# Antibody variants against a peptidyl-prolyl cis-trans isomerase

The target was a peptidyl-prolyl cis-trans isomerase.

Target sequence: MTELIIEDINLGTGDEAKAGQEVTVHYTGWLLDGGQKFDSSKDRNQSFSFPLGAGHVIKGWDQGVQGMKVGGVRKLTIPANLGYGARGAGGVIPPNATLVFEVELLAVN

Starting antibody Fv, numbered sequentially along each chain: VH: QVQLVQSGAEVKKPGSSVKVSCKASGGDFKRQDISWVRQAPGQGLEYLGEVMPMWDLTNYNKKFKGRVTITADKSTSTAYMELSSLRSEDTAVYYCARETFRPARFLDESFYWGQGTMVTVSS VL: DVVMTQSPLSLPVTLGQPASISCRSSQSLLDGDGYSDLNWFQQRPGQSPRRLIYKASIRDSGVPDRFSGSGSGTDFTLKISRVEAEDVGVYYCMQSLEAILTFGQGTKLEIK

In silico complex, binder last:
Amino acid sequence: MTELIIEDINLGTGDEAKAGQEVTVHYTGWLLDGGQKFDSSKDRNQSFSFPLGAGHVIKGWDQGVQGMKVGGVRKLTIPANLGYGARGAGGVIPPNATLVFEVELLAVN
Amino acid sequence: QVQLVQSGAEVKKPGSSVKVSCKASGGDFKRQDISWVRQAPGQGLEYLGEVMPMWDLTNYNKKFKGRVTITADKSTSTAYMELSSLRSEDTAVYYCARETFRPARFLDESFYWGQGTMVTVSS
Amino acid sequence: DVVMTQSPLSLPVTLGQPASISCRSSQSLLDGDGYSDLNWFQQRPGQSPRRLIYKASIRDSGVPDRFSGSGSGTDFTLKISRVEAEDVGVYYCMQSLEAILTFGQGTKLEIK
């Protein structure tokens, strides 16, 4: 798998997320292989904010969150080359992992 | 604040083994990638391998495969590196280092080193 | 294995002057995210290494802005705009594209 797959679970009705804006999300991430959850902002009861399109998050997110509307939920299937690559990340993402995220857009600022 | 504290210096005879500990404090140990790197006196840095406790996953530099065993004890937040069949060229400072995962972000990742453990192999 | 080659291996510098260290990899370090997986470490005498730069150009937290990294693909440079006394030590590049990490030979920076 070498391409980002984007599936809208719910379309939002609010403001659209565009590059250059700060967005706030809830998310849950799994490994595609085995289906194991590796992280969720909901488990911490704390949303996550970042500047969209600025390279502060993995490329699959910078590409996949653009165009979401507030209230929407997207499923992103992210190949390793748009995720954490051959090395993985921080003891949580194994090498060459394909990732699945559900991302809920909470706000655009 | 995350800290890595390693076990004390060791003097070993050729043919024996050494096991160096690396205790992590702060943060969530199971979500850390613990790497081991050594430095012979006056020499550069050489990677030995790593352990990811969350997945019970290890990865070894092929130059050391068969002599290096890396483990993690989640209950004590401690990683271990054991080097067997010691030779004089294994005399070095052994460092553990950790990489901490930040969800969806790579810019806030940390890379932090332990204080090092001197292992001297002499007859 | 990815071979990392540094130059120079010894770098005497006058206090307050700039310093530049080159690192070359045997293969491209460009990742799918558009960054190169190249890291720079500083090891002061008697201390553990400390990361200065990651993704070729991003300064780690707490690293002074006189340190900068540049380059992409196979050729990389660490620059110190004005060398200070505390900058004495050995500097290493390291690739983190492949699962097996590899380091350059090190560059010893000295005050002359």
């Amino acid at each position: 798998m070498t391409e980002l797959i984007i599936e809208d679970i719910n379309l939002g009705t609010g403001d659209e997320a565009k590059a250059g804006q700060e967005v706030t999300v809830h998310y849950t991430g799994w490994l595609l292989d085995g289906g194991q959850k590796f992280d969720s902002s909901k488990d911490r009861n704390q949303s996550f904010s970042f500047p969209l399109g600025a390279g502060h998050v993995i490329k699959g997110w910078d590409q996949g969150v653009q165009g979401m509307k507030v209230g929407g939920v997207r499923k992103l299937t992210i190949p390793a080359n748009l995720g954490y690559g051959a090395r993985g990340a921080g003891g949580v993402i194994p090498p060459n992992a394909t990732l699945v995220f559900e991302v809920e857009l909470l706000a655009v600022n | 604040q995350v800290q890595l504290v390693q076990s004390g210096a060791e003097v070993k005879k050729p043919g024996s083994s050494v096991k160096v500990s690396c205790k992590a404090s702060g943060g969530d140990f199971k979500r850390q990638d613990i790497s081991w790197v050594r430095q012979a006196p006056g020499q550069g840095l050489e990677y030995l391998g790593e352990v990811m406790p969350m997945w019970d996953l290890t990865n070894y530099n092929k130059k050391f495969k068969g002599r290096v065993t890396i483990t993690a004890d989640k209950s004590t937040s401690t990683a271990y590196m054991e080097l067997s069949s010691l030779r004089s060229e294994d005399t070095a400072v052994y460092y553990c280092a950790r990489e901490t995962f930040r969800p969806a972000r790579f810019l806030d990742e940390s890379f932090y080193w332990g204080q090092g453990t001197m292992v001297t192999v002499s007859s | 294995d990815v071979v990392m080659t540094q130059s120079p291996l010894s770098l005497p510098v006058t206090l307050g002057q700039p310093a530049s260290i080159s690192c070359r990899s045997s293969q491209s370090l460009l990742d799918g995210d558009g960054y190169s997986d190249l890291n720079w470490f500083q090891q002061r005498p008697g201390q553990s290494p400390r990361r200065l730069i990651y993704k070729a150009s991003i300064r780690d937290s707490g690293v002074p802005d006189r340190f900068s990294g540049s380059g992409s693909g196979t050729d990389f440079t660490l620059k110190i705009s004005r060398v200070e006394a505390e900058d004495v030590g050995v500097y290493y590049c390291m690739q983190s594209l492949e699962a097996i990490l590899t380091f350059g030979q090190g560059t010893k920076l000295e005050i002359k």

All structures and binding effects described here were computed, and none should be taken as an experimental measurement.

## Heavy-chain CDR-H1 and target Arg87

The first trial was heavy-chain D33N. The aspartate formed a salt bridge with target Arg87 and rested against target Gly90. After the swap, the modelled interface was plausibly as stable as before, so the starting design remained the current lead. The asparagine could not be placed reliably, but heavy-chain Glu50 and Glu99 also paired with that arginine in the lead, which may have made one charge dispensable.

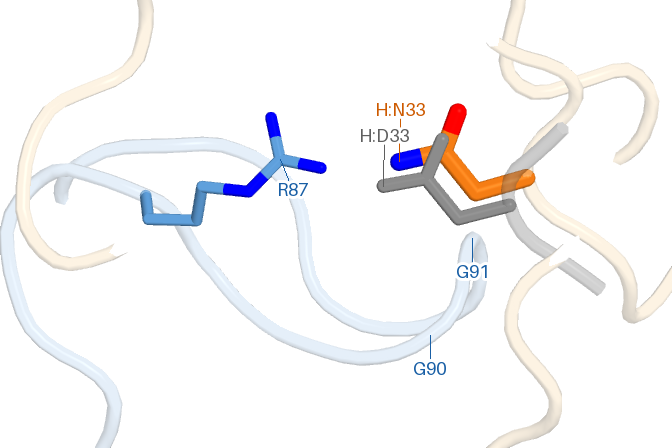
Heavy-chain D33N, with the old side chain in gray, the new one in orange, and target Arg87, Gly90 and Gly91 in blue. Each close-up shows one of several predicted models, with close polar atoms joined by dashes; a bond that most other predictions lack is treated as absent in the text.

## The CDR-H3 and CDR-L3 loops

Heavy-chain F106L replaced a CDR-H3 ring that lay against target Val57. The prediction suggested a binder about as potent as the current lead, and the swap was set aside. The leucine only grazed target His56, so the ring's contact probably counted for little in this setting.

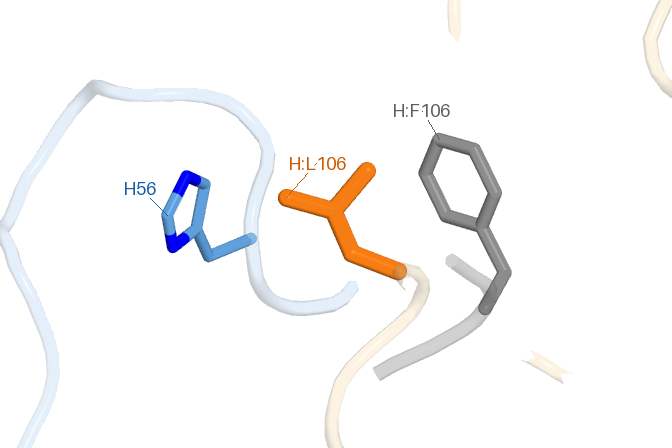
Heavy-chain F106L beside target His56, with the old binder superimposed on the new pose.

Next door, heavy-chain R105I exchanged an arginine that leaned on target Phe48 for a branched hydrocarbon. The swap seemed to leave predicted affinity intact, and the lead was unchanged. The isoleucine's position was uncertain, though the result implied that the positive charge was not essential.

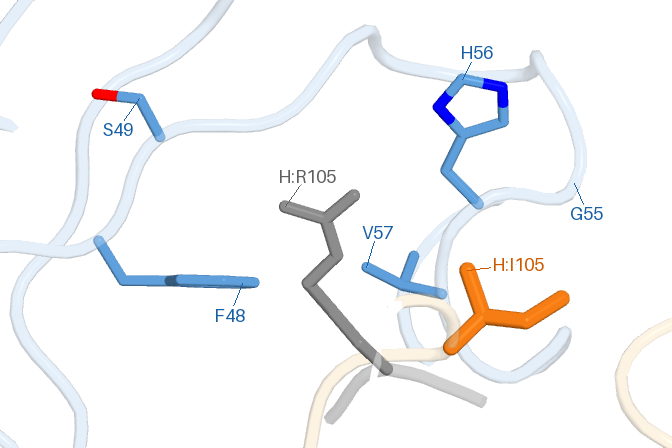
Heavy-chain R105I with target Phe48, Ser49, Gly55, His56 and Val57.

Heavy-chain F101Y added a hydroxyl to a ring that touched target Phe38, Asp39, Tyr84, Ala89, Gly90, Val92 and Ile93. The variant's computed binding paralleled that of the current lead, which stayed in place. With no dependable pose for the tyrosine, the trial suggested only that either ring served about equally.

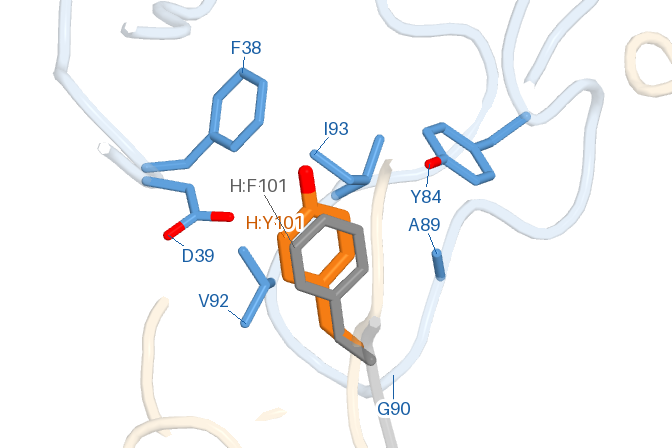
Heavy-chain F101Y among target Phe38, Asp39, Tyr84, Ala89, Gly90, Val92 and Ile93.

In CDR-L3, light-chain E98D shortened an acidic side chain that just brushed target Arg87. The predicted interface was plausibly no more or less stable, and the swap was not kept. The aspartate's placement was unclear, but a conservative change at so marginal a contact likely had little to disturb.

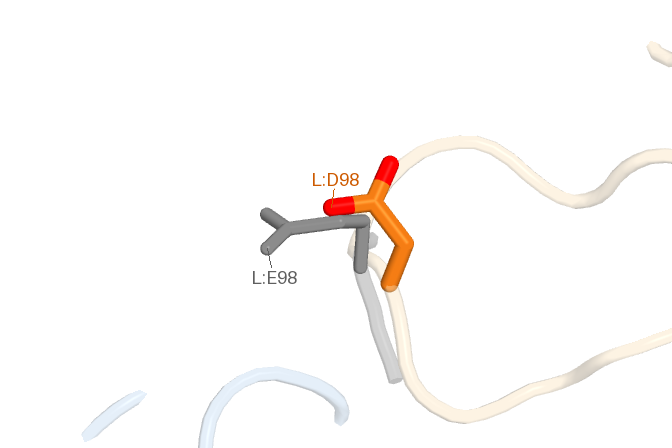
Light-chain E98D, with no target residue near enough to be drawn.

Back in CDR-H3, heavy-chain A104P replaced an alanine that touched target Trp61. By prediction, this rendered the binder more potent, and the variant became the current lead. The proline nestled among target Tyr27, Phe48, Val57, Trp61 and Phe101, while its backbone hydrogen-bonded to target Tyr84 and to the backbone of target Ile58. Its ring probably filled this largely aromatic pocket better than a methyl group, and may also have stiffened the loop.

The surroundings shifted too. Heavy-chain Trp55 and Pro103 both gained contact with target Phe38, and Pro103 also reached target Tyr84. Heavy-chain Phe101 lost touch with target Asp39 and Val92, and light-chain Ala99 lost its backbone hydrogen bond to target Arg87.

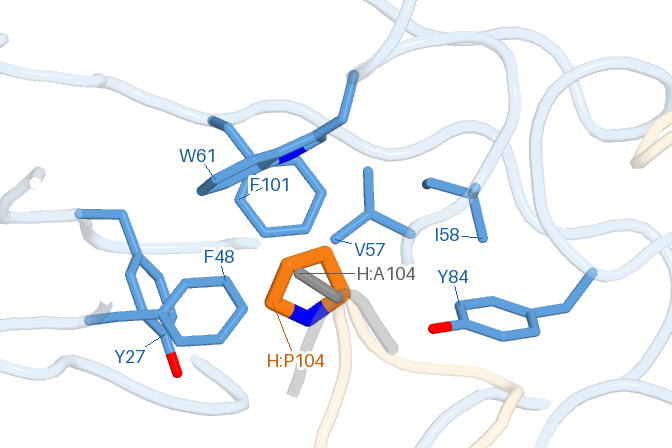
Heavy-chain A104P with target Tyr27, Phe48, Val57, Ile58, Trp61, Tyr84 and Phe101.

Heavy-chain E99Q neutralized a glutamate that formed a salt bridge with target Arg87 and sat against target Gly90. Computed affinity seemed unaffected, and the lead kept its glutamate. The glutamine made only glancing contact with both residues, while heavy-chain Arg102 gained a salt bridge to target Asp39. That new pair, or the acids remaining around target Arg87, may have covered the loss.

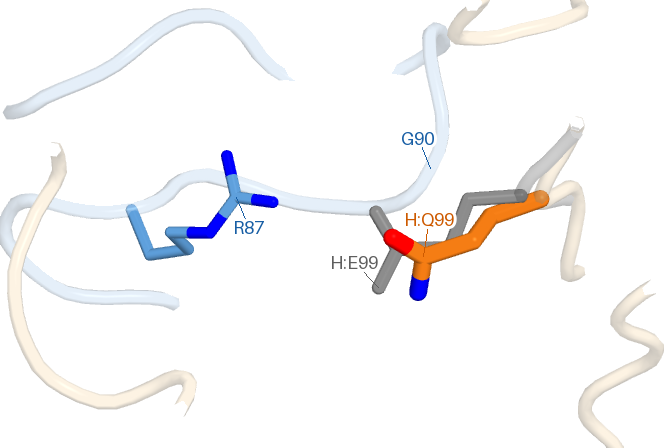
Heavy-chain E99Q near target Arg87 and Gly90.

## Heavy-chain aromatics along the target's Ala89–Pro94 loop

Heavy-chain W55V put a small branched residue into CDR-H2. The tryptophan had spanned target Leu31, Gln36, Phe38, Val92 and Pro94, with a hydrogen bond to the Val92 backbone. The variant's predicted binding fell far short of the current lead's, and it was dropped. No trustworthy pose emerged for the valine, but it presumably could not cover so broad a surface, and its side chain had no hydrogen-bond donor.

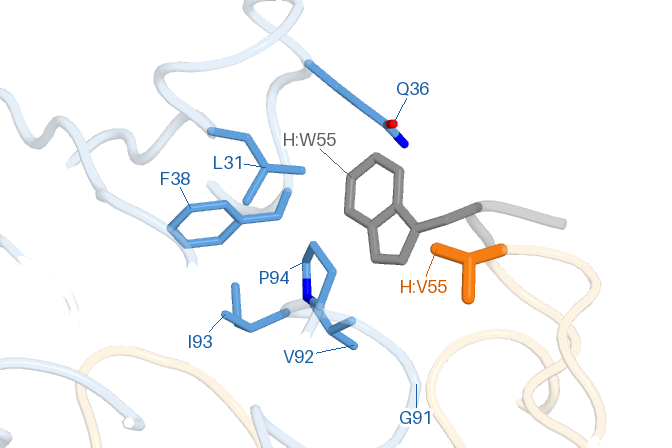
Heavy-chain W55V with target Leu31, Gln36, Phe38 and Gly91 through Pro94.

Heavy-chain F101A removed a ring that by now contacted target Tyr84, Ala89 and Gly90. The modelled interface was plausibly far more stable, and this variant became the current lead. Alanine retained only the contact with target Ala89, and heavy-chain Glu99 no longer rested on target Gly90. However, light-chain Asp33 gained a backbone hydrogen bond to target Lys59, and light-chain Ala99 recovered its bond to target Arg87.

With heavy-chain Pro104 in the pocket, the ring may have been crowding the interface, so that removing it let the light chain settle closer. Tyrosine, tried earlier, would have preserved that bulk.

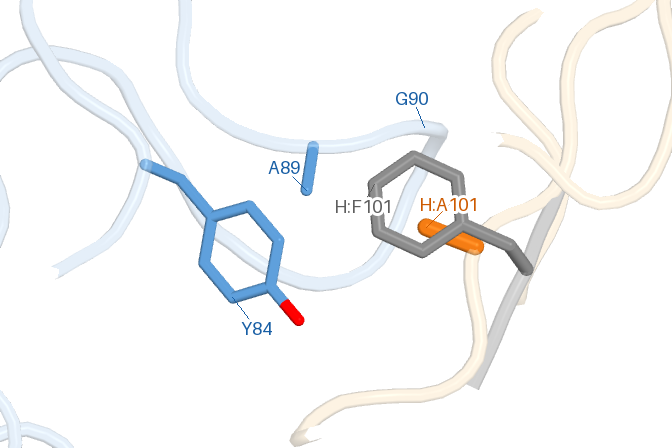
Heavy-chain F101A beside target Tyr84, Ala89 and Gly90.

## Light-chain CDR-L1 and target Lys59

Light-chain D33N changed the aspartate whose backbone now bonded to target Lys59. The swap seemed to enhance predicted affinity and was carried forward. The asparagine hydrogen-bonded to the backbones of target Lys59 and Gly83. An amide can donate to backbone carbonyls that a carboxylate would repel, which was the likely advantage. Elsewhere, heavy-chain Tyr47 gained a hydrogen bond to target Arg87, heavy-chain Phe106 met target Tyr84, and heavy-chain Arg31 lost its salt bridge with target Asp39.

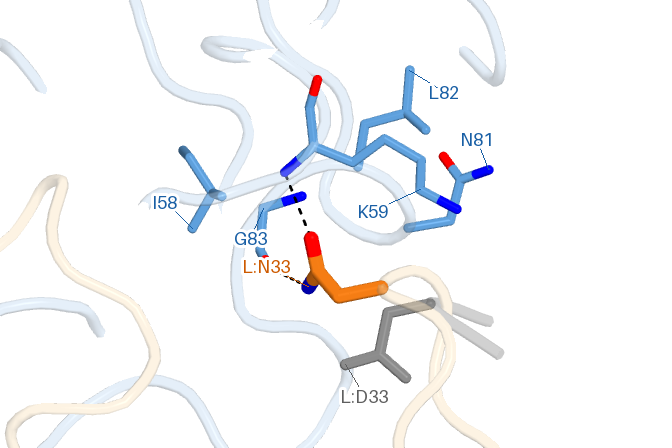
Light-chain D33N with target Ile58, Lys59, Asn81, Leu82 and Gly83.

Light-chain G32W placed a large ring where glycine had skimmed target Lys59 and Asn81. In computed binding the variant underperformed the current lead, so glycine stayed. The tryptophan lay against target Asn81 and made a backbone hydrogen bond to target Lys59, but heavy-chain Tyr47 lost its bond to target Arg87. The contacts alone did not explain the decline; perhaps the loop needed glycine's small size or backbone freedom.

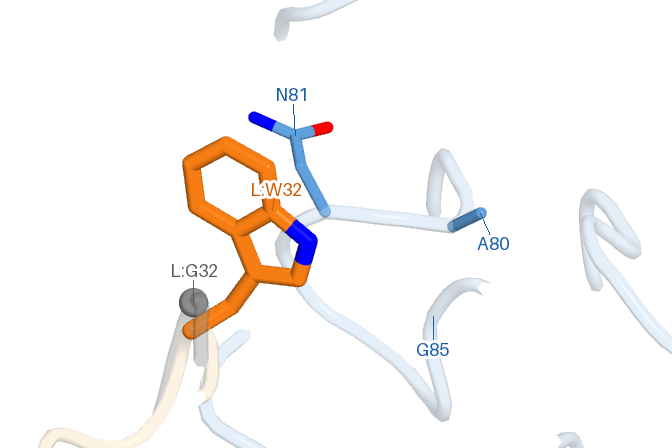
Light-chain G32W near target Ala80, Asn81 and Gly85.

## CDR-H2 and CDR-H1 near target Pro95 and Arg87

Heavy-chain N59M replaced an asparagine that scarcely reached target Pro95. The variant's predicted binding matched the current lead's, and it was not adopted. Methionine settled against that proline and heavy-chain Leu57 gained contact with target Pro94, while the bond from heavy-chain Tyr47 to target Arg87 disappeared. These changes may have offset each other or simply mattered little.

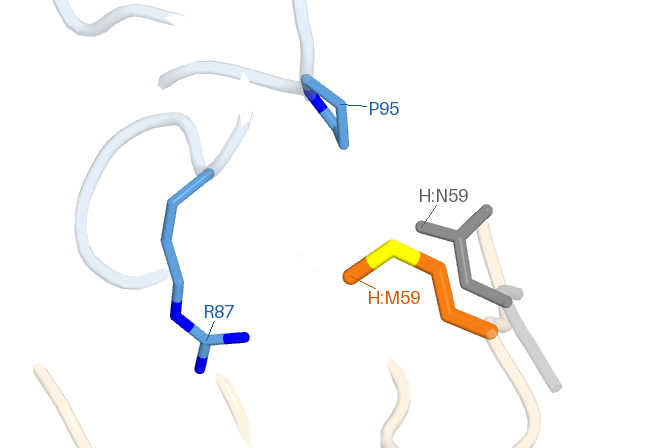
Heavy-chain N59M with target Arg87 and Pro95.

Heavy-chain D33G removed the side chain that paired with target Arg87 and touched target Gly90. The computed interface was plausibly as stable as before, and the lead kept its aspartate. Glycine made only faint contact with target Gly90 and Gly91. Meanwhile, heavy-chain Met52 and Leu57 picked up target Val92 and Pro94, respectively, and light-chain Leu97 formed a backbone-to-backbone hydrogen bond with target Arg87. As with asparagine here, the salt bridge appeared expendable, perhaps because its neighbors compensated.

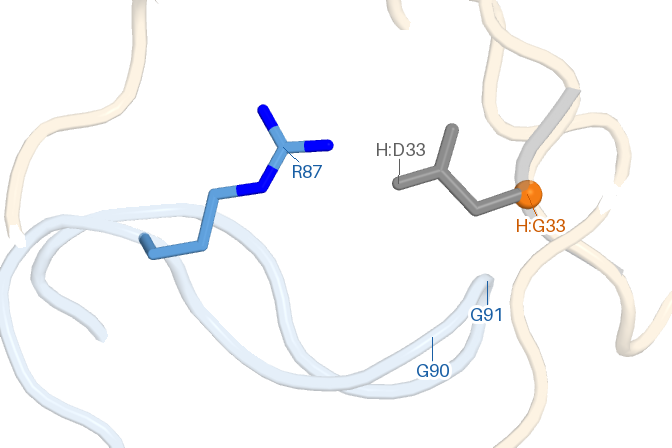
Heavy-chain D33G beside target Arg87, Gly90 and Gly91.

## CDR-H3 against target His56–Ile58

Heavy-chain F106L was then tried on the current lead, where the phenylalanine contacted target Val57, Ile58 and Tyr84 and shared a backbone-to-backbone hydrogen bond with target His56. The prediction suggested a more potent binder, and the swap was kept. Leucine preserved all those contacts, heavy-chain Pro104 picked up packing against target Val57 and Ile58, and heavy-chain Arg31 regained its salt bridge with target Asp39.

The same swap had been neutral when this position was less engaged. In the closer-fitting interface, a smaller hydrophobic side chain may have let the nearby proline seat more fully.

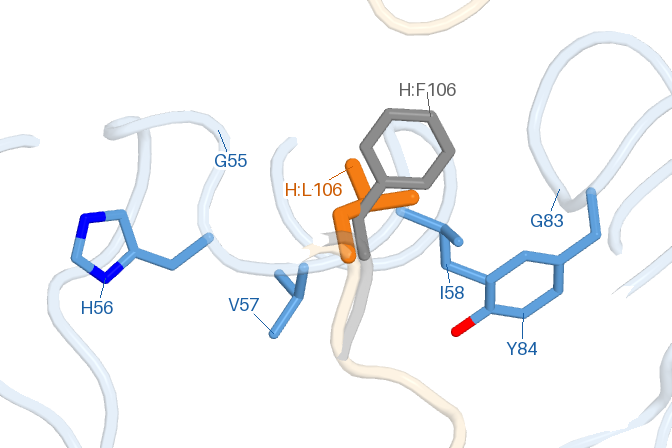
Heavy-chain F106L with target Gly55 through Ile58, Gly83 and Tyr84.

## The whole interface

The best design overall carried heavy-chain F101A+A104P+F106L and light-chain D33N. Its predicted binding was far better than the starting design's, and its interface was modelled with confidence.

Final sequence: VH: QVQLVQSGAEVKKPGSSVKVSCKASGGDFKRQDISWVRQAPGQGLEYLGEVMPMWDLTNYNKKFKGRVTITADKSTSTAYMELSSLRSEDTAVYYCARETARPPRLLDESFYWGQGTMVTVSS VL: DVVMTQSPLSLPVTLGQPASISCRSSQSLLDGNGYSDLNWFQQRPGQSPRRLIYKASIRDSGVPDRFSGSGSGTDFTLKISRVEAEDVGVYYCMQSLEAILTFGQGTKLEIK

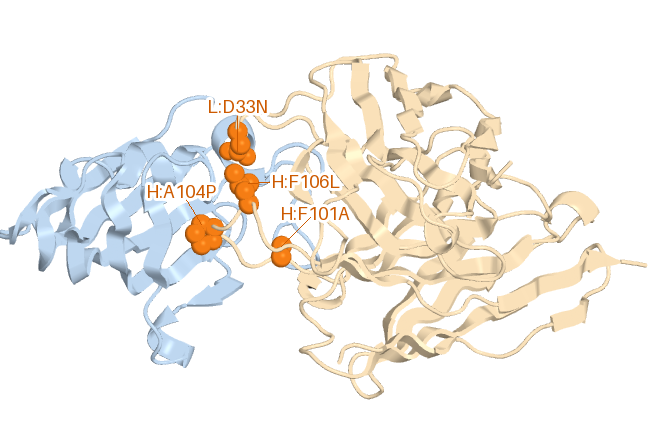
The final complex, with the target in pale blue, the binder in pale orange, and side chains that differ from the start as orange spheres.

The predictions favored a CDR-H3 that fitted the target's aromatic pocket without excess bulk. That meant proline at heavy-chain 104 and, with it in place, a small alanine at heavy-chain 101. Leucine at heavy-chain 106 was preferred to phenylalanine only once the other retained swaps were present. On either side, the models favored a broad, hydrogen-bonding tryptophan at heavy-chain 55 and a neutral amide at light-chain 33, facing the target's backbone.

Heavy-chain Asp33, Glu50 and Glu99 surrounded target Arg87, although either Asp33 or Glu99 could lose its charge alone at no evident predicted cost. The changes to avoid, by these predictions, were shrinking heavy-chain Trp55 to valine and enlarging light-chain Gly32 to tryptophan. Extra contact at a single position was a poor guide to computed binding, which seemed to depend more on whether a side chain let its neighbors fit.